The starting design is a 125-residue nanobody, and it sits against the helices and strands of a (2Fe-2S) ferredoxin domain-containing protein from the Terrabacteria group. Every structure and outcome here is a computer prediction, with nothing measured in a lab.

Target: MDKLEVSICVGSSCHLKGSREVIEEAREQIDRLHLQDKIELKAAFCFGQCGHDGVTFKINDEIIPGITKEKVASLFEDTILPLVK

Starting nanobody: EVQLVESGGGLVEAGGSLRLSCVASGLTESIGSMAWFRQVPGQEREFVSHIYIMLGLTYYADSVKGRFTISRDNAKNAMYLQMNELKPDDTAVYYCAADTDKYRLLYGPENFDFWGQGTQVTVSS

In silico complex, binder last:
Amino acid sequence: MDKLEVSICVGSSCHLKGSREVIEEAREQIDRLHLQDKIELKAAFCFGQCGHDGVTFKINDEIIPGITKEKVASLFEDTILPLVK
Amino acid sequence: EVQLVESGGGLVEAGGSLRLSCVASGLTESIGSMAWFRQVPGQEREFVSHIYIMLGLTYYADSVKGRFTISRDNAKNAMYLQMNELKPDDTAVYYCAADTDKYRLLYGPENFDFWGQGTQVTVSS
């Protein structure tokens, strides 16, 4: 009930392969950090953001573009963990 | 409105293989993801494998990674679990489950509204 909602954009075809890798890494971070009961991870077709570098996350109401596979761990450590109840 | 029927369970020697099937009927176009769980009596249901249908994304519990493969045949509304290199610890009742949220990416058992009745897998050594 008190889960933090984290959405990952899967809309743009030019980022589809990048979204798959980022989703996989996000799932691994959730497992590593034991966040299964604290996070709701969702796909979104959200934004019409056509950047070619990285994937857009929505964390609560904040839009965070430019997330690559390599940045997912730091996003969890620096941004997501502090928001988890 | 979604009904799930598992089949393919049975008795197999350690090191052997089985293929489980889960056939969905009813309002099957509403399904966003499907999963396999297993349960040993007296224990909570354990996640085994998950497939997110829109993107074809698969995920596996660490205990089965490399040995089990989830797949789906959209034309038959069927999901499969190929189980290789079976171990006595894989003995359980295996359940298929369906989540009708097309956007949820996680696989906690509370996310699944529709469940099959289960099929027994027994691995002897």

Numbering runs sequentially along each chain rather than by an antibody scheme. Unless marked otherwise, residues numbered below 50 are the target's and the rest are the binder's.

In the binder's CDR2, Met54, Leu55 and Leu57 cover the target's Phe45, Val10, Arg20 and Ile23, while Tyr59 lies against Arg27 and hydrogen-bonds to Asp31. In CDR3, Tyr103 and Leu105 pair their backbones with the target strand at Ala43 and Leu41. Asp101, Arg104 and Glu110 form salt bridges with Lys42, Glu40 and Lys3, respectively. Each round edits the best design so far.

Round 1. Compare the p.Leu55Met+p.Tyr103Arg+p.Glu110Asn+p.Asn111Phe variant with the starting design: which is predicted to bind more tightly?

Result: The starting design. Met55 extends CDR2's packing to the target's Ser19, Arg20 and Ile23, but in CDR3, Arg103 puts a positive charge beside Lys42, Asn110 gives up the Lys3 salt bridge, and Phe111 only grazes Lys3. The charge changes may outweigh the packing, though no edit is tested alone.

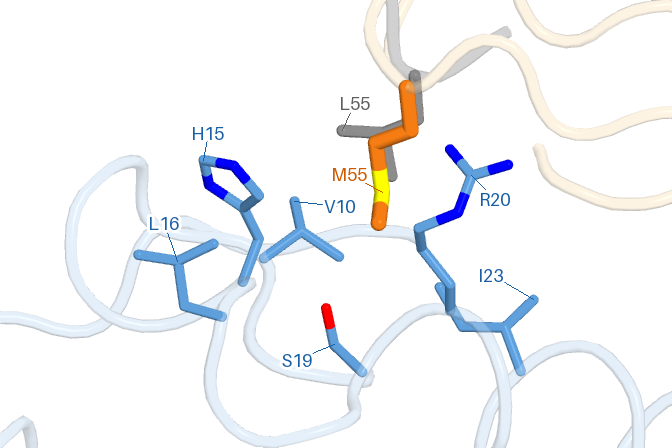
The p.Leu55Met edit near target Val10, Ser19, Arg20 and Ile23, with the old side chain gray, the new one orange and target residues blue. Each close-up shows one of several predicted models, with close polar atoms joined by dashes; the discussion ignores those that don't recur across predictions.

Round 2. Is the effect of p.Leu57Tyr+p.Tyr59Met+p.Asp101Pro+p.Tyr103Leu on predicted affinity positive, negative or null?

Result: Strongly negative, and the variant has no reliable placement on the target. Met59 cannot replace tyrosine's hydrogen bond to Asp31, and Pro101 cannot form the Lys42 salt bridge. Either might contribute, as might the other edits.

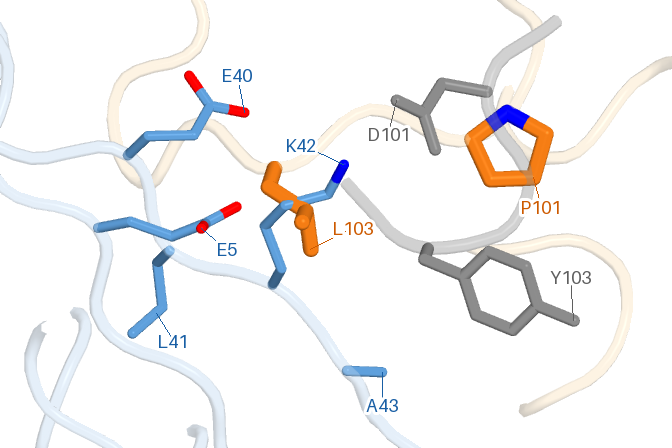
The p.Tyr103Leu and p.Asp101Pro edits near target Glu40, Lys42 and Ala43, laid onto the earlier design's pose.

Round 3. Gain, loss or no change in predicted binding from p.Tyr107Ile?

Result: Loss. Tyr107 in CDR3 hydrogen-bonds to the target's Asp31, which isoleucine's hydrocarbon side chain cannot do. That bond may help position the loop, but the variant's pose is too uncertain to confirm it.

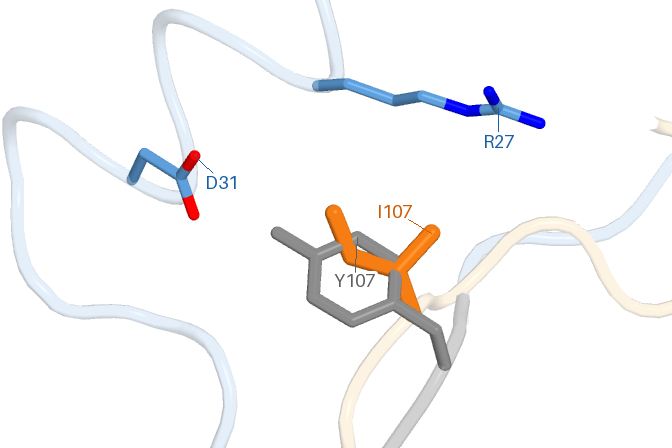
The p.Tyr107Ile edit beside target Arg27 and Asp31.

Round 4. Does p.Leu57Ile reduce the binder's modelled affinity?

Result: Yes, it reduces it. Ile57 keeps leucine's packing against the target helix at Arg20 and Ile23 and adds Glu24, so the contacts do not explain the drop. Branching nearer the backbone may suit this CDR2 position poorly.

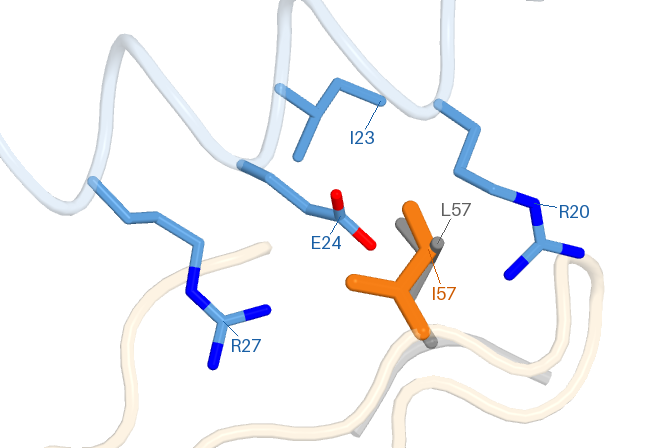
The p.Leu57Ile edit beside target Arg20, Ile23, Glu24 and Arg27.

Round 5. Claim: p.Tyr103Val makes a better predicted binder. Agree or disagree?

Result: Agree, and Val103 is carried forward. It keeps the backbone bond and packing with the target's Ala43 and adds packing against Lys42. Valine favors strand conformations, which plausibly suits this pairing. In CDR2, Thr58 and Tyr59 gain hydrogen bonds with Arg27. The improvement comes even though Asp101 and Arg104 lose their salt bridges.

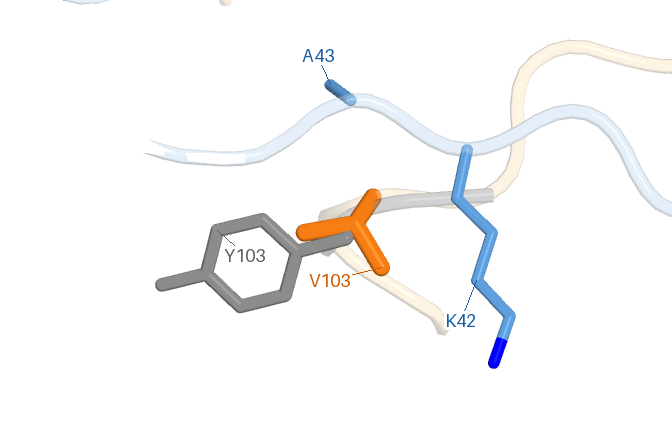
The p.Tyr103Val edit beside target Lys42 and Ala43.

Round 6. Which is expected to bind more tightly, the p.Arg104Leu variant or the best design so far?

Result: The best design so far, by a wide margin. Arg104 now only brushes the target's Glu40 and Leu41, yet leucine leaves no dependable pose. Such light contact does not account for the loss. Arginine may support CDR3's shape or complement the nearby acid.

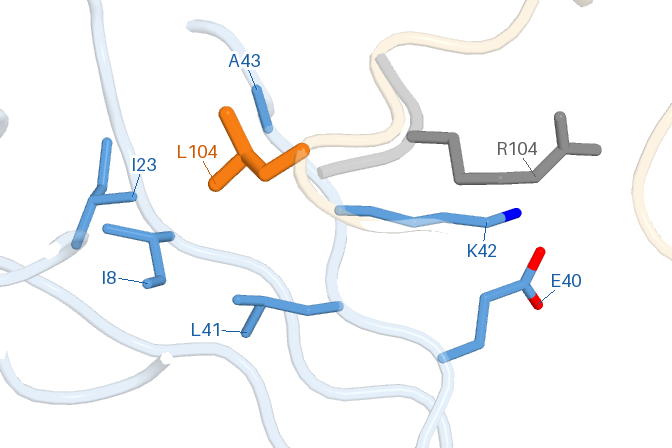
The p.Arg104Leu edit near target Glu40, Leu41, Lys42 and Ala43.

Round 7. Is the computed effect of p.Leu105Ile on affinity positive, negative or null?

Result: Negative. Ile105 still nestles among the target's Ile23, Leu41, Lys42 and Ala43 and pairs with the Leu41 backbone. However, its backbone bond to Arg27 disappears, as does Thr58's. This site between helix and strand seems sensitive to side-chain shape even at equal size.

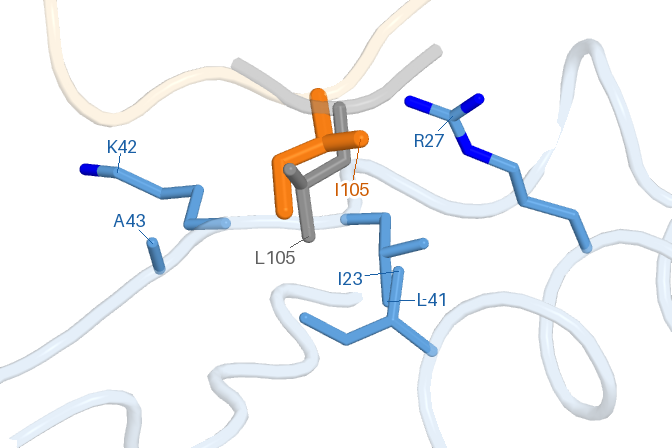
The p.Leu105Ile edit among target Ile23, Arg27, Leu41, Lys42 and Ala43.

Round 8. Predicted gain, loss or no change from p.Tyr52Met+p.Gly56Leu+p.Tyr59Phe+p.Leu105Tyr?

Result: A large loss, with no convincing binding pose. Positions 52 and 56 previously touch the target's Ala43 and Arg20 only lightly. Phe59 lacks the hydroxyl for bonding to Asp31, and Tyr105 may crowd leucine's site, but the causes cannot be separated.

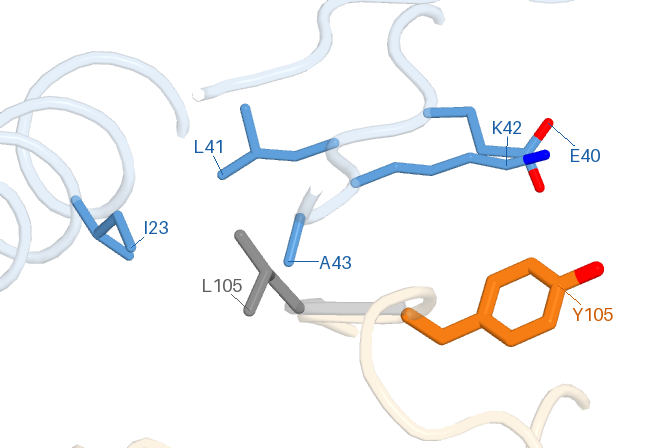
The p.Leu105Tyr edit near target Ile23, Leu41, Lys42 and Ala43, laid onto the earlier design's pose.

Round 9. Does p.Tyr52Ser lower predicted affinity?

Result: Yes, sharply. Tyr52 just reaches the target's Ala43, and serine makes no lasting contact. Thr58 and Tyr59 lose their bonds with Arg27, although Arg104 regains its Glu40 salt bridge. The large ring may brace CDR2, doing more than its own contact suggests.

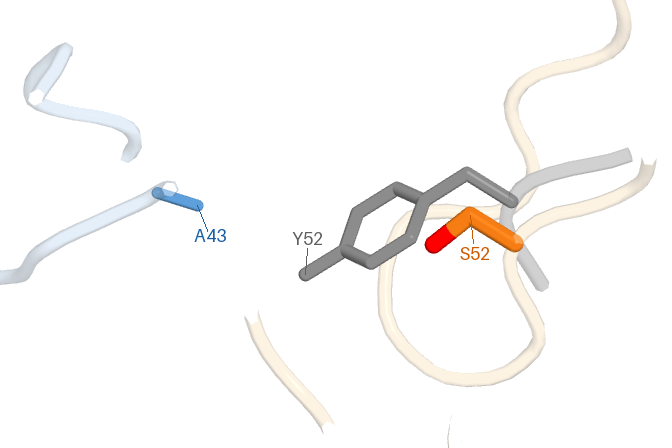
The p.Tyr52Ser edit near target Ala43.

Round 10. Claim: p.Leu57Phe improves modelled binding. Agree or disagree?

Result: Agree, and Phe57 joins the best design so far. Its ring keeps the target's Arg20 and Ile23 and reaches Leu16, probably covering more of the helix's nonpolar surface. Neighboring hydrogen bonds rearrange: Tyr59 switches from the Arg27 backbone to that of Arg20, while Leu55 and Thr58 lose their backbone bonds.

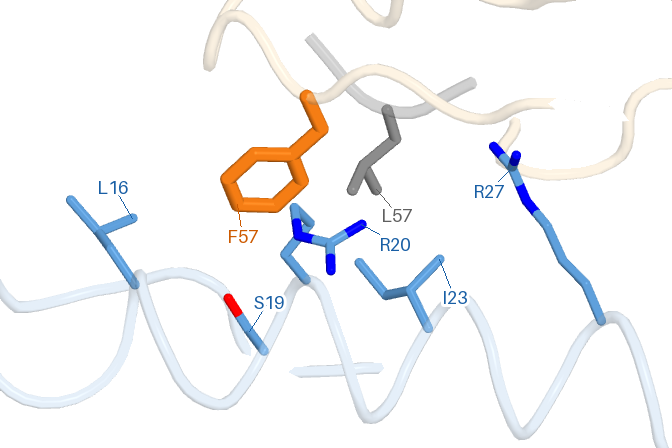
The p.Leu57Phe edit beside target Leu16, Arg20 and Ile23.

Round 11. Set p.Tyr52Phe+p.Phe57Ile+p.Val103Asp+p.Leu106Gly against the best design so far: which has the tighter predicted binding?

Result: The best design so far, by a long way, and the variant cannot be placed with confidence. Ile57 already fared worse than leucine, Asp103 puts a charge where valine packs against the target strand, and Gly106 removes a side chain resting on Leu41. Their individual effects, like that of Phe52, are unresolved.

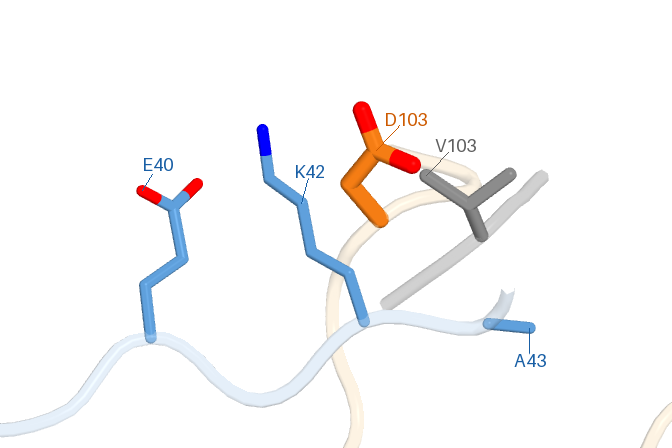
The p.Val103Asp edit near target Glu40, Lys42 and Ala43, laid onto the earlier design's pose.

Round 12. Is p.Tyr59Gln positive, negative or null for expected affinity?

Result: Strongly negative, with no trustworthy pose. Tyr59 lies along the target's Arg20, Ile23, Glu24 and Arg27 and bonds to the Arg20 backbone. Glutamine can also hydrogen-bond, so the missing feature may be a flat, rigid ring against the helix.

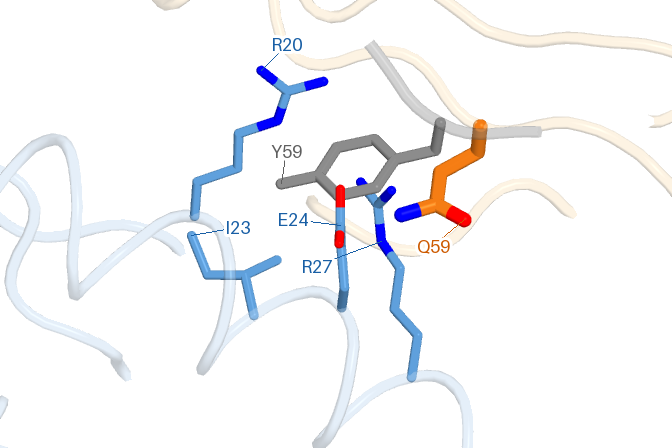
The p.Tyr59Gln edit beside target Arg20, Ile23, Glu24 and Arg27.

Round 13. Gain, loss or no change in computed binding from p.Tyr52Trp+p.Leu55Tyr+p.Gly108Met+p.Asn111Tyr?

Result: Gain, and all four are kept. Trp52 extends from the target's Ala43 to Val10. Tyr55 retains packing on Val10 and Leu16 and restores the backbone bond to Arg20, though Phe57 slips off Leu16. In CDR3, two positions with no steady contact now engage: Met108 rests on Gln36 and Tyr111 hydrogen-bonds to Lys3. The larger side chains seem to broaden the interface, but no single edit can take the credit.

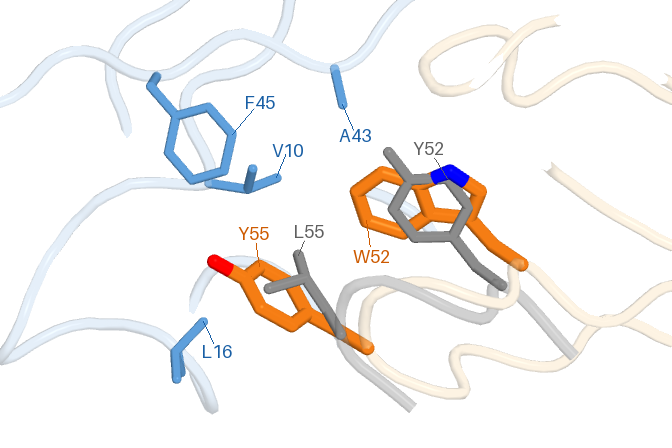
The p.Leu55Tyr and p.Tyr52Trp edits near target Val10, Leu16, Ala43 and Phe45.

Round 14. Does p.Leu105Phe weaken predicted binding?

Result: Yes, greatly. Phe105 touches the same target side chains as leucine and keeps the Leu41 pairing but, like isoleucine, loses the backbone bond to Arg27. The ring probably fits poorly enough to shift the loop.

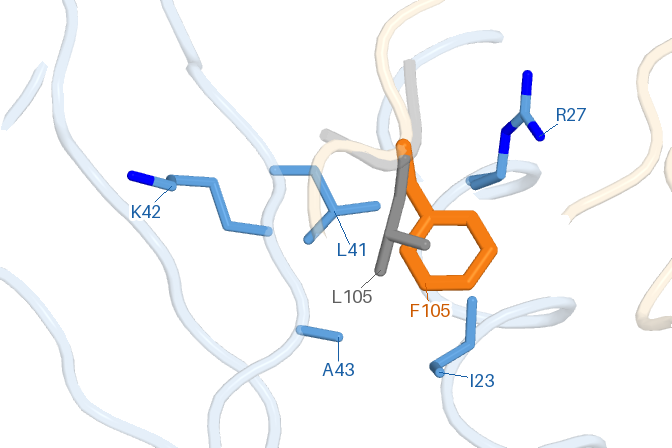
The p.Leu105Phe edit among target Ile23, Arg27, Leu41, Lys42 and Ala43.

Round 15. Claim: p.His50Leu+p.Val103Asp+p.Leu105Met+p.Tyr111Val yields a better modelled binder. Agree or disagree?

Result: Disagree; it is predicted to bind far worse and has no credible pose. Leu50 in CDR2 cannot reproduce histidine's hydrogen bond to the target's Arg27, nor can Val111 reproduce tyrosine's to Lys3. Both strand-pairing positions change too, so the cause remains open.

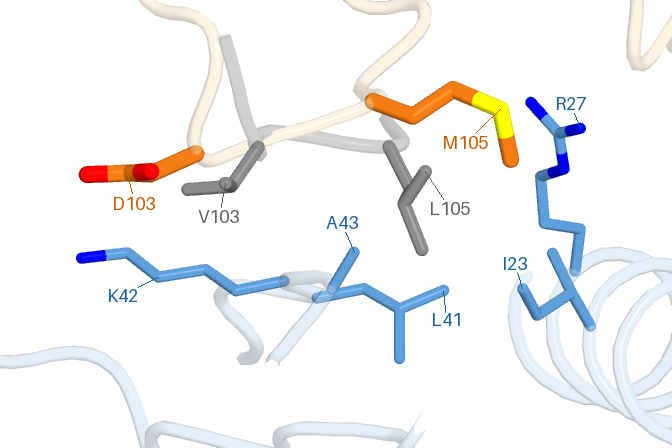
The p.Leu105Met and p.Val103Asp edits near target Ile23, Leu41, Lys42 and Ala43, laid onto the earlier design's pose.

Round 16. Which is predicted to hold the target more tightly, p.Thr28Ile+p.Gly56Asn+p.Tyr59His+p.Leu106Gly or the best design so far?

Result: The variant, whose edits are all kept. His59 still offers a ring against the target's Glu24 and Arg27, keeps the Asp31 hydrogen bond and adds one to Glu24, while giving up tyrosine's bonds to the helix backbone. A polar ring plausibly suits this acidic stretch, though its effect is not isolated. Asn56 preserves the backbone bond to Arg20, Gly106 sheds most of leucine's packing, and the binder's Ile28 in CDR1 stays clear of the target.

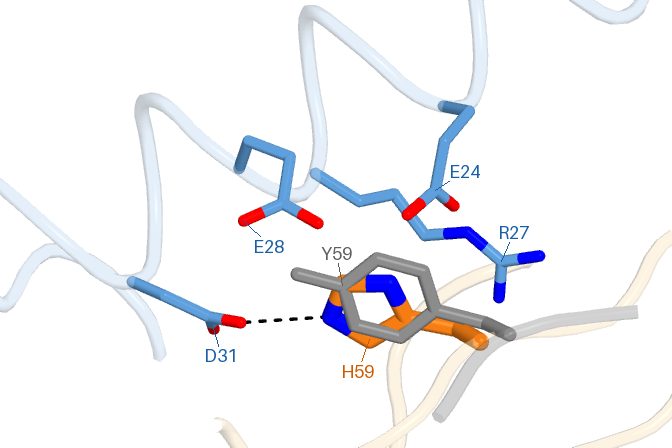
The p.Tyr59His edit beside target Glu24, Arg27, Glu28 and Asp31.

The round 16 variant is the best overall, combining the edits from rounds 5, 10, 13 and 16. It is predicted to bind far better than the starting design, with a confidently modelled interface.

Final nanobody: EVQLVESGGGLVEAGGSLRLSCVASGLIESIGSMAWFRQVPGQEREFVSHIWIMYNFTHYADSVKGRFTISRDNAKNAMYLQMNELKPDDTAVYYCAADTDKVRLGYMPEYFDFWGQGTQVTVSS

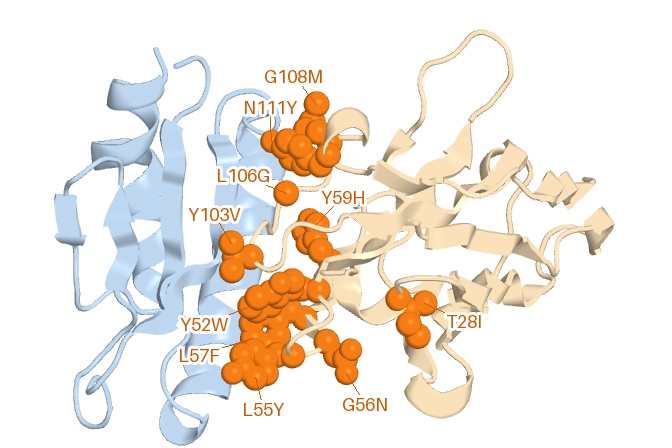
The final complex, with the target pale blue, the binder pale orange and side chains that differ from the start as orange spheres.

For this target, the predictions favor a CDR3 that pairs with the Leu41 to Ala43 strand, using a compact valine at binder position 103 and leucine at 105. Every variant replacing Leu105 does worse, including the isolated changes to isoleucine and phenylalanine. Charged residues at 103 appear only in poorer combinations. Arg104 is worth keeping despite its sparse contacts, as is Tyr107 with its bond to the target's Asp31.

In CDR2, the predictions favor aromatic cover over the target's Val10, Leu16, Arg20, Ile23 and Ala43. Phe57 has support on its own, while Trp52 and Tyr55 succeed within a group. Position 59 appears to need a ring that can hydrogen-bond, tyrosine or histidine, against the helix near Glu24, Arg27 and Asp31. Met108 and Tyr111 extend the interface to Gln36 and Lys3, though neither is tested alone.

The modelled outcomes argue against serine at binder position 52, isoleucine at 57 or 107, glutamine at 59 and leucine at 104. Overall, they appear to reward side chains that fit closely and preserve backbone hydrogen bonds more than they reward keeping the starting salt bridges.